Substitutions in a minibinder against an ArsR-type protein

The binder covers a surface made of a helical face and neighboring strands, rich in basic and polar side chains. The target is an HTH arsR-type domain-containing protein from Paenibacillaceae.

Target sequence: MADTVETADVCEQYCTEPARTNRLRESLEERDVNGMVQIFKALSDPNRVKIAYYLQHQELCVCDIADLLDVSVATASHHLRQLKALHIAKSRKEGKNVYYALSDHHIQTLVAMTLEHQKEQMNE

Starting binder: NTPSEKFDRELDKAFNILKKSGDLQEIINEIKKIYKKHGLGLGYPFDKLSYKVVDEIANKAVKMMREKLPEEYHGKVFAIELLFKIVDYWQAQ

Co-folded model of the target and the binder:
């Protein structure tokens, strides 16, 4: 007989049928999970959260962002480069400046809802 | 044609000035010295550097760019974008 073959951890009872759990499992691809994780990791920095907030409804130049964060232009640019690489922010260059905005309304909505949630917790 | 394309062409011009003069390699060597000073292997990704180390690199590189390039390339924002271009070049090799 198969001796000490350890099986997966199995519950005694499940709340839903296997067909439903299989459909849930198939509805989400691992590459999308990985992409979402990278976005959340990028936003898990106080300065990058502030940048996403400040860009929520307006375009700002790098120098204004550096001033708002109270950091060097190099530091602000470094954060913005990371956000741009993940398509959280987009840039345009004009004259002697680089201007940044959030890439689309999805990121704007995420930031707005996260802040609203935080404010509701503090009011409780 | 676009302002972004114009900006990028000016970055290319400044980059090529540094490359032809040998100053590009000199700047890269100073970045490598800063890596070594902080105990970082030369393959350590620039994008993972702490902002303290990024600031040190930027301060050194911007100073060198202002000493080596015509005045039209001395803007702080432009110099930082040029630094990123130099780093991308170096770490792609």
């Amino acid at each position: 007989m198969a001796d000490t073959v350890e099986t997966a951890d199995v519950c005694e009872q499940y709340c839903t049928e296997p067909a439903r759990t299989n459909r849930l499992r198939e509805s989400l691809e691992e590459r999308d999970v990985n992409g979402m994780v990278q976005i959340f990791k990028a936003l898990s920095d106080p300065n990058r959260v502030k940048i996403a907030y400040y860009l929520q409804h307006q375009e700002l130049c790098v120098c204004d962002i550096a001033d708002l964060l109270d950091v060097s232009v190099a530091t602000a640019s470094h954060h913005l480069r990371q956000l741009k690489a993940l398509h959280i922010a987009k840039s345009r260059k004009e004259g002697k400046n680089v201007y940044y905005a959030l890439s689309d309304h999805h990121i704007q909505t995420l930031v707005a809802m996260t802040l609203e949630h935080q404010k509701e917790q503090m009011n409780e | 044609n676009t302002p972004s394309e114009k900006f990028d062409r000016e970055l290319d011009k400044a980059f090529n000035i540094l490359k032809k003069s040998g100053d590009l390699q000199e700047i890269i060597n100073e970045i490598k010295k800063i890596y070594k000073k902080h105990g970082l292997g030369l393959g350590y990704p620039f994008d993972k550097l702490s902002y303290k180390v990024v600031d040190e690199i930027a301060n050194k590189a911007v100073k060198m760019m202002r000493e080596k390039l015509p005045e039209e390339y001395h803007g702080k924002v432009f110099a930082i974008e040029l630094l990123f271009k130099i780093v991308d070049y170096w770490q792609a090799q």

All structures and binding changes here come from computer modelling of the interface, and none is measured. Each variant is built on the best design so far and compared with it, and every substitution is in the binder.

1. Q: What does E81N, in helix 4, do? A: It ranks far worse. Binder E81 lies against target V98, whereas the variant has no reliable docked arrangement. Asparagine is shorter and uncharged, so reach, charge or both may matter here.

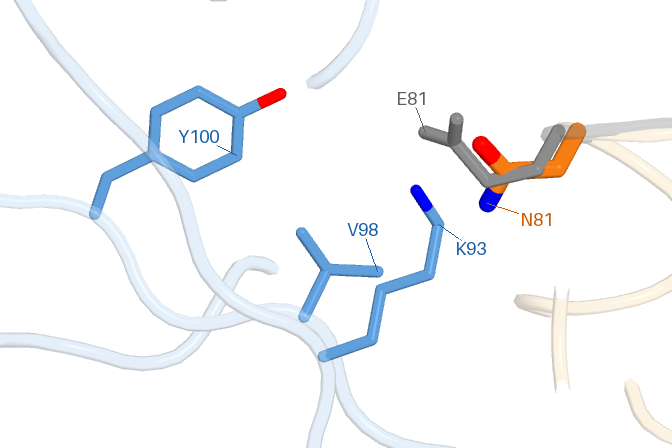
E81N is shown near target K93, V98 and Y100, with the old side chain gray, the new one orange and target residues blue. Throughout, dashed lines are the polar contacts of just the one model drawn; the discussion ignores those that don't recur across predictions.

2. Q: How does V54L fare in helix 3? A: It is computed to be unfavorable. Leucine keeps valine's contact with target H78 and adds A74, and binder E72 gains a backbone hydrogen bond to target K96. However, binder F46 leaves target H78 and binder D47 loses its salt bridge to target R81, suggesting that the extra bulk displaces the nearby loop.

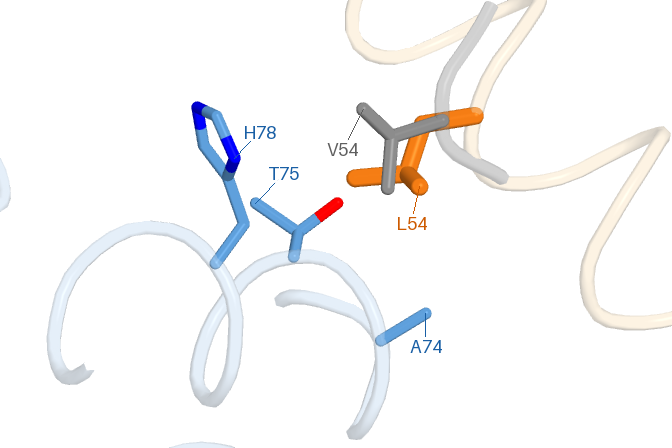
V54L is shown with target A74, T75 and H78.

3. Q: What follows from V77M, in helix 4? A: It is predicted to destabilize the complex greatly. Valine nestles against target N97 and V98, but with methionine the binder cannot be placed with confidence. The site may be too tight for a longer side chain.

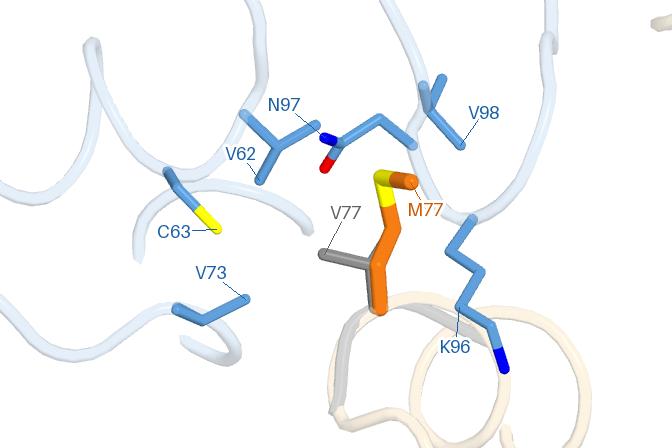
V77M is overlaid on the earlier design's pose, near target V62, N97 and V98.

4. Q: How do I17E in helix 1 and Y51L in helix 3 fare together? A: The variant ranks better and becomes the best design so far. Binder position 17 makes no lasting target contact either way. L51 keeps tyrosine's contact with target T75 and adds H79, perhaps fitting more closely, though neither substitution is tested alone.

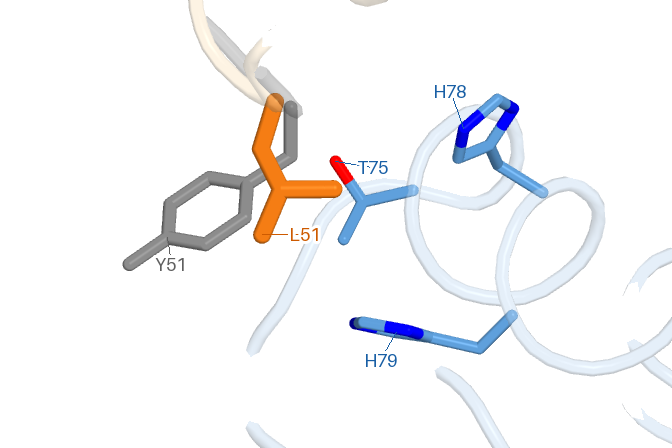
Y51L is shown with target T75, H78 and H79.

5. Q: What is the effect of F7D, in helix 1? A: It is computed to be strongly unfavorable. The phenylalanine ring rests on target K93 and V98, and no dependable binding mode remains with aspartate. A small charged group probably cannot replace that broad nonpolar surface.

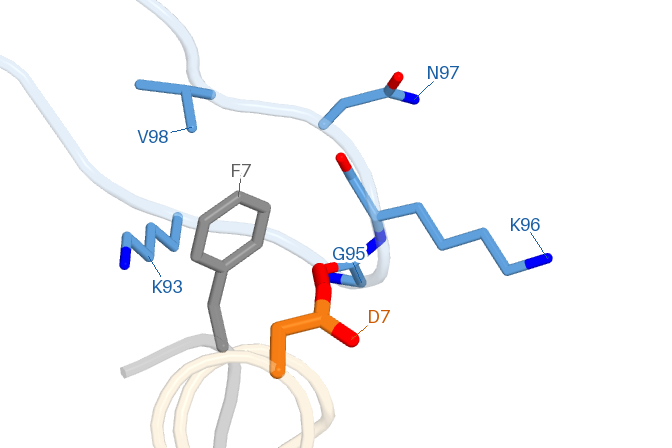
F7D is shown with target K93, K96 and V98.

6. Q: What happens with S4Q in helix 1 plus I80R and E81L in helix 4? A: The variant ranks much worse, and its placement is uncertain. Previously, binder S4 hydrogen bonds to the backbone of target K93, I80 touches target V73 and A74, and E81 touches target V98. Arginine may crowd a small nonpolar patch, but any of these substitutions could be responsible.

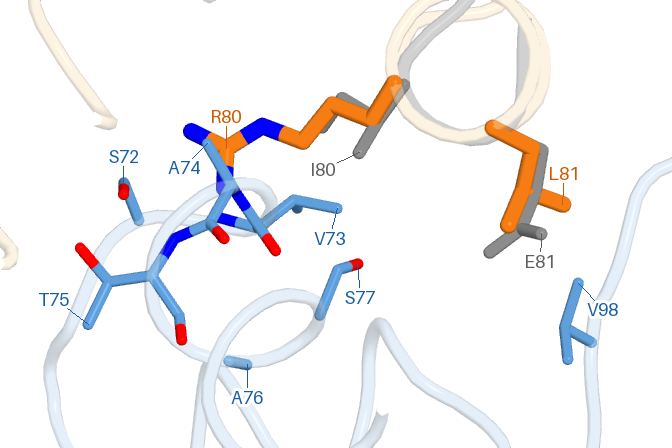
I80R and E81L are overlaid on the earlier design's pose, near target V73, A74 and V98.

7. Q: What about L49K in the loop, with V54I and D55L in helix 3? A: Together they are predicted to destabilize the complex severely, leaving no trustworthy pose. Beforehand, binder L49 grazes target H78, V54 sits against it, and D55 hydrogen bonds to target S72 and T75. Leucine's side chain cannot make those bonds, which is one plausible cause.

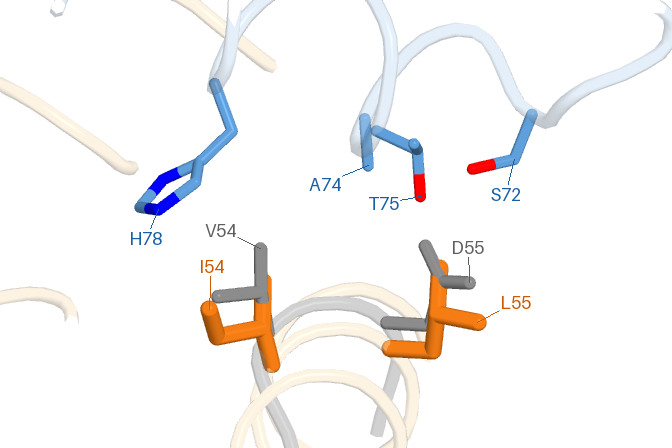
D55L and V54I are overlaid on the earlier design's pose, near target S72, T75 and H78.

8. Q: How do S4D and K20E in helix 1 fare with I80V in helix 4? A: The variant ranks about the same and is not kept. Binder D4 preserves the hydrogen bonds to target K93 and adds contact with R92, while position 20 has no steady partner. Binder V80 keeps target A74 but loses V73, and binder V77 loses target N97. Gains and losses may cancel.

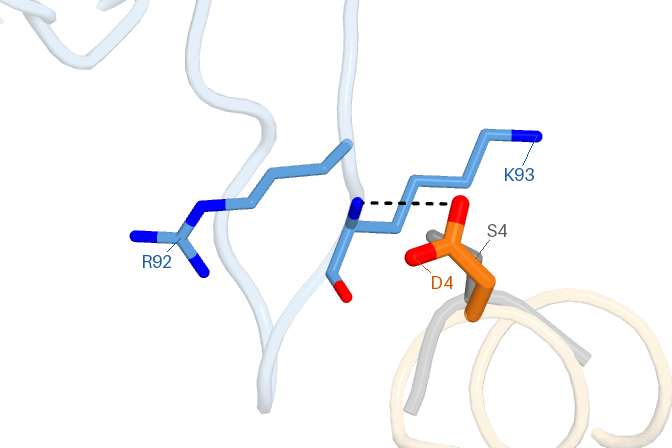
S4D is shown with target R92 and K93.

9. Q: What comes of L11A in helix 1 and L49F in the loop? A: The pair is computed to be highly unfavorable. Binder position 11 loses its faint contact with target K93, and position 49 still only brushes target H78. Binder F7 and F78 gain target K96, while I80 loses target V73. These modest shifts do not explain so large a drop.

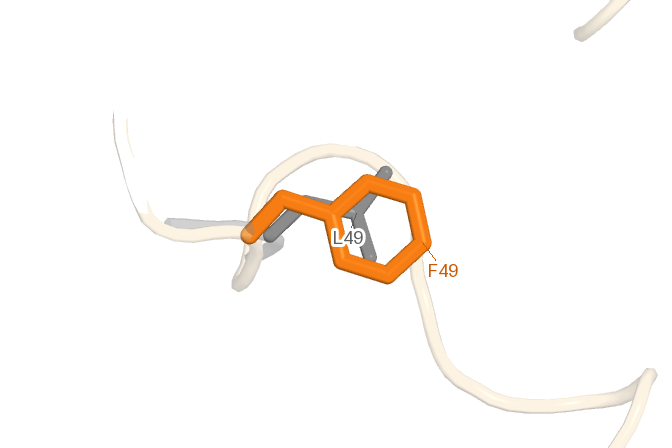
L49F is shown with no target residue close enough to be drawn.

10. Q: How does P3K, at the start of helix 1, compare? A: It ranks worse. Lysine retains proline's contact with target E94 and even forms a salt bridge to it, so the contacts do not account for the result. Proline's rigidity may help start the helix.

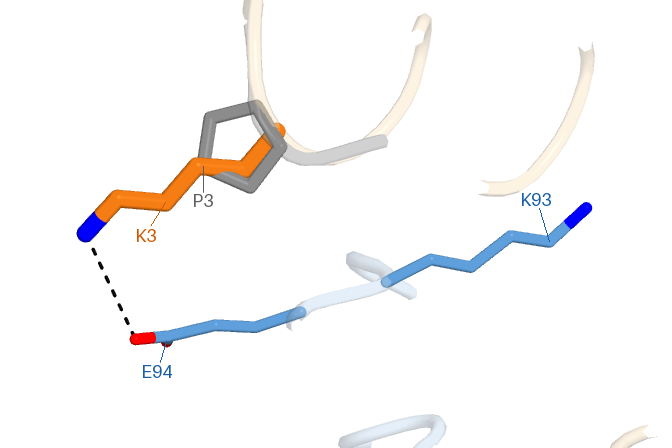
P3K is shown with target K93 and E94.

11. Q: What do L11V in helix 1 and D55Y in helix 3 do? A: They are predicted to destabilize the complex sharply, and no clear docking emerges. Binder L11 only skims target K93, whereas D55 bonds to target S72 and T75. A bulky ring may suit those hydroxyl groups poorly, although L11V could also contribute.

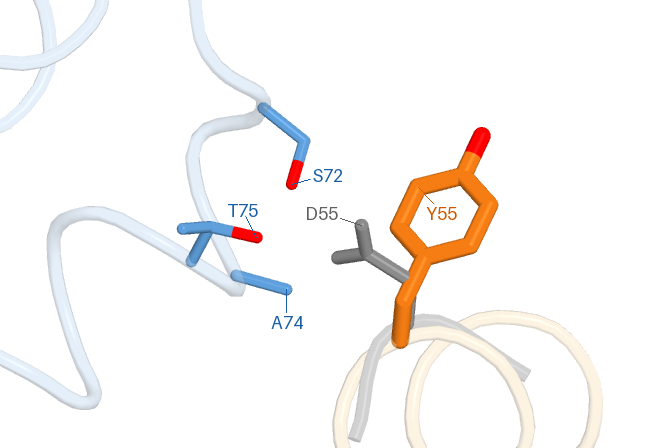
D55Y is shown with target S72, A74 and T75.

12. Q: What results from D47Y in the loop, L51M in helix 3 and F84M in helix 4? A: The variant ranks far worse, with no reliable pose. Before the change, binder D47 pairs with target R81, L51 touches target T75 and H79, and F84 lies across target S77 and R81. Removing both an acid and a ring from around that arginine may be costly.

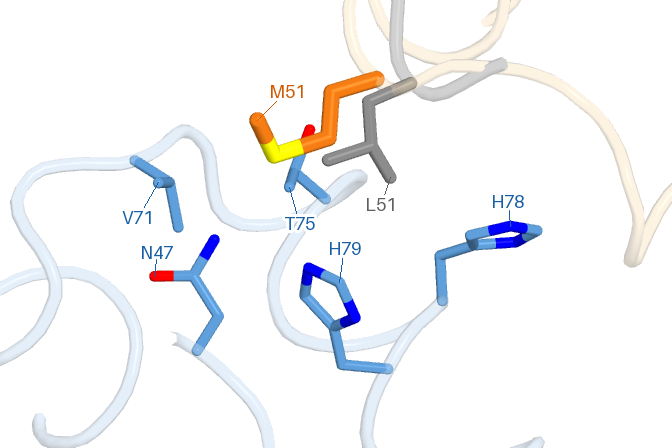
L51M is shown with target T75, H78 and H79.

13. Q: How do L11Y in helix 1 and E81K in helix 4 fare? A: They are computed to be very unfavorable, and the binder's position becomes uncertain. The original L11 lightly touches target K93, and E81 meets target V98. A lysine here might be repelled by K93. Every replacement of binder E81 so far removes its charge, though only E81N is tested alone.

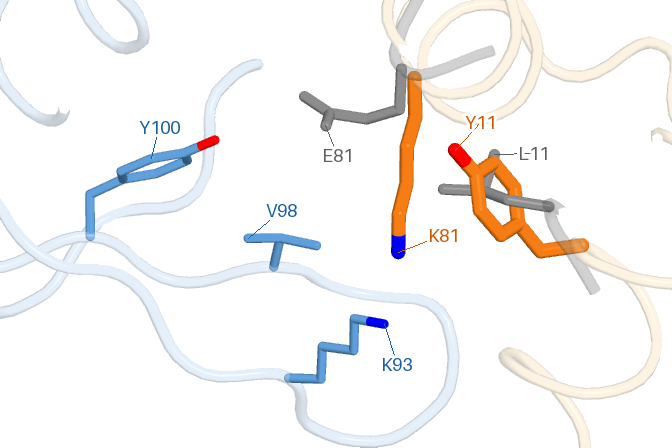
E81K and L11Y are shown with target K93, V98 and Y100.

14. Q: What does K76E, in helix 4, do? A: It is predicted to stabilize the complex and is carried forward. Glutamate touches target V73 as lysine does, while binder F7 gains target K96 and binder I80 loses V73. No new salt bridge appears, so the benefit may come from better overall charge matching with a basic surface.

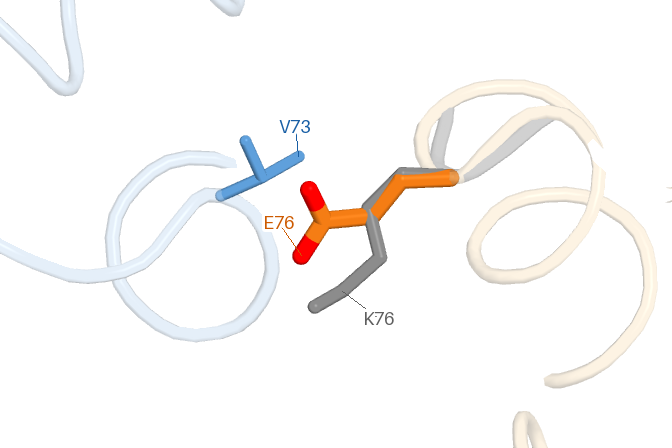
K76E is shown with target V73.

15. Q: What about F7V in helix 1, with F46Y and D47N in the loop? A: The combination ranks worse. Binder V7 touches target K93 and E94 but gives up K96 and V98, while binder L11 settles against K93. Binder Y46 keeps target H78, and N47 trades the salt bridge to target R81 for glancing contact with H78 and Q82. Losing the ring, the charge or both could explain the decline.

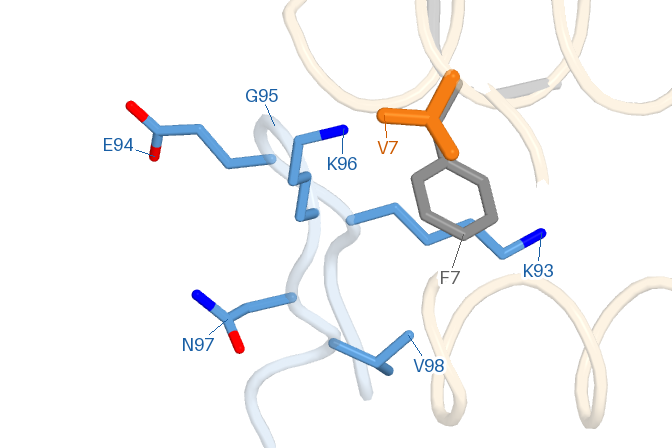
F7V is shown with target K93, E94, K96 and V98.

16. Q: How do K36E in helix 2, K48A in the loop and L51D in helix 3 fare? A: They are computed to be favorable, and all are carried forward. Binder positions 36 and 48 have no persistent target contact. D51 stays on target T75 and now hydrogen bonds to H79. Binder D47 gains target Q82 and L49 gains a backbone hydrogen bond to target H78, which F46 leaves. The new bonds and the more negative charge may both help.

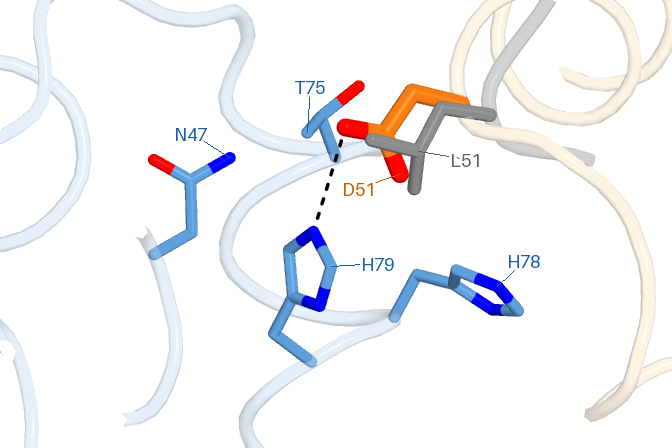
L51D is shown with target T75, H78 and H79.

17. Q: What is the effect of D8M, in helix 1? A: It ranks far worse. Aspartate forms a salt bridge with target K93, whereas methionine merely rests against it. Nonpolar contact appears to be a poor substitute for the charge pair.

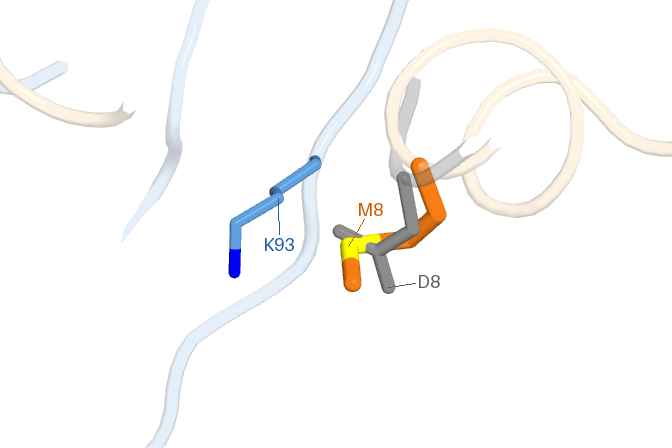
D8M is shown with target K93.

18. Q: What follows from D55I in helix 3 and E76Y in helix 4? A: They are predicted to destabilize the complex greatly, with no convincing pose. They remove the binder carboxylate that bonds to target S72 and T75, as well as the acid beside target V73. Every variant replacing D55 ranks far worse, but each carries other substitutions too.

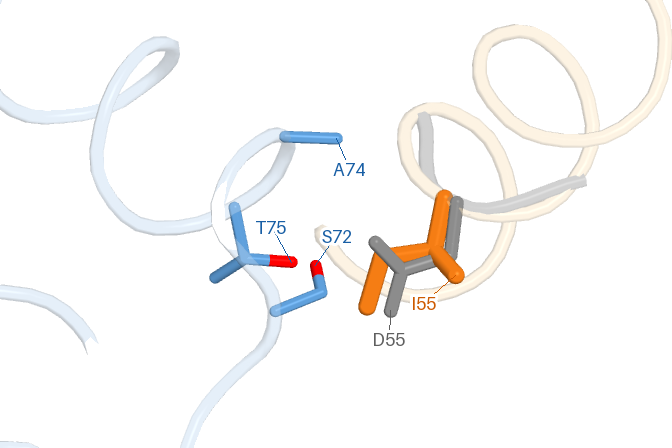
D55I is overlaid on the earlier design's pose, near target S72, A74 and T75.

The best design overall is variant 16, which differs from the start by I17E, K36E, K48A, Y51D and K76E. It ranks far better than the starting binder, and its interface is predicted with confidence.

Final binder: NTPSEKFDRELDKAFNELKKSGDLQEIINEIKKIYEKHGLGLGYPFDALSDKVVDEIANKAVKMMREKLPEEYHGEVFAIELLFKIVDYWQAQ

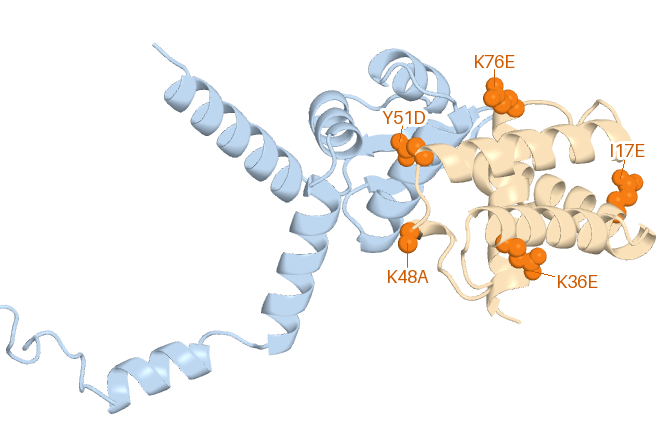
The final complex is shown with the target pale blue, the binder pale orange and side chains that differ from the start as orange spheres.

The predictions favor an acidic binder with closely fitted nonpolar contacts. On the target's strands, K93 takes salt bridges from binder D8 and E81 and backbone hydrogen bonds from S4. Binder F7 supplies a ring over target K93, K96 and V98, compact V77 fits against target V62, N97 and V98, and proline is preferred to lysine at binder position 3.

On the helical face, target R81 pairs with binder D47 and D88 and lies against F84. Binder D55 and D51 offer short hydrogen-bonding side chains to target S72, T75 and H79, V54 fits beside target H78, and glutamate is favored over lysine at binder position 76. The predictions argue against lengthening V54 or V77, giving up the ring of F7, or removing the acids at 8 and 81. With less certainty, because those substitutions come in combinations, they also favor keeping L11, D47 and D55.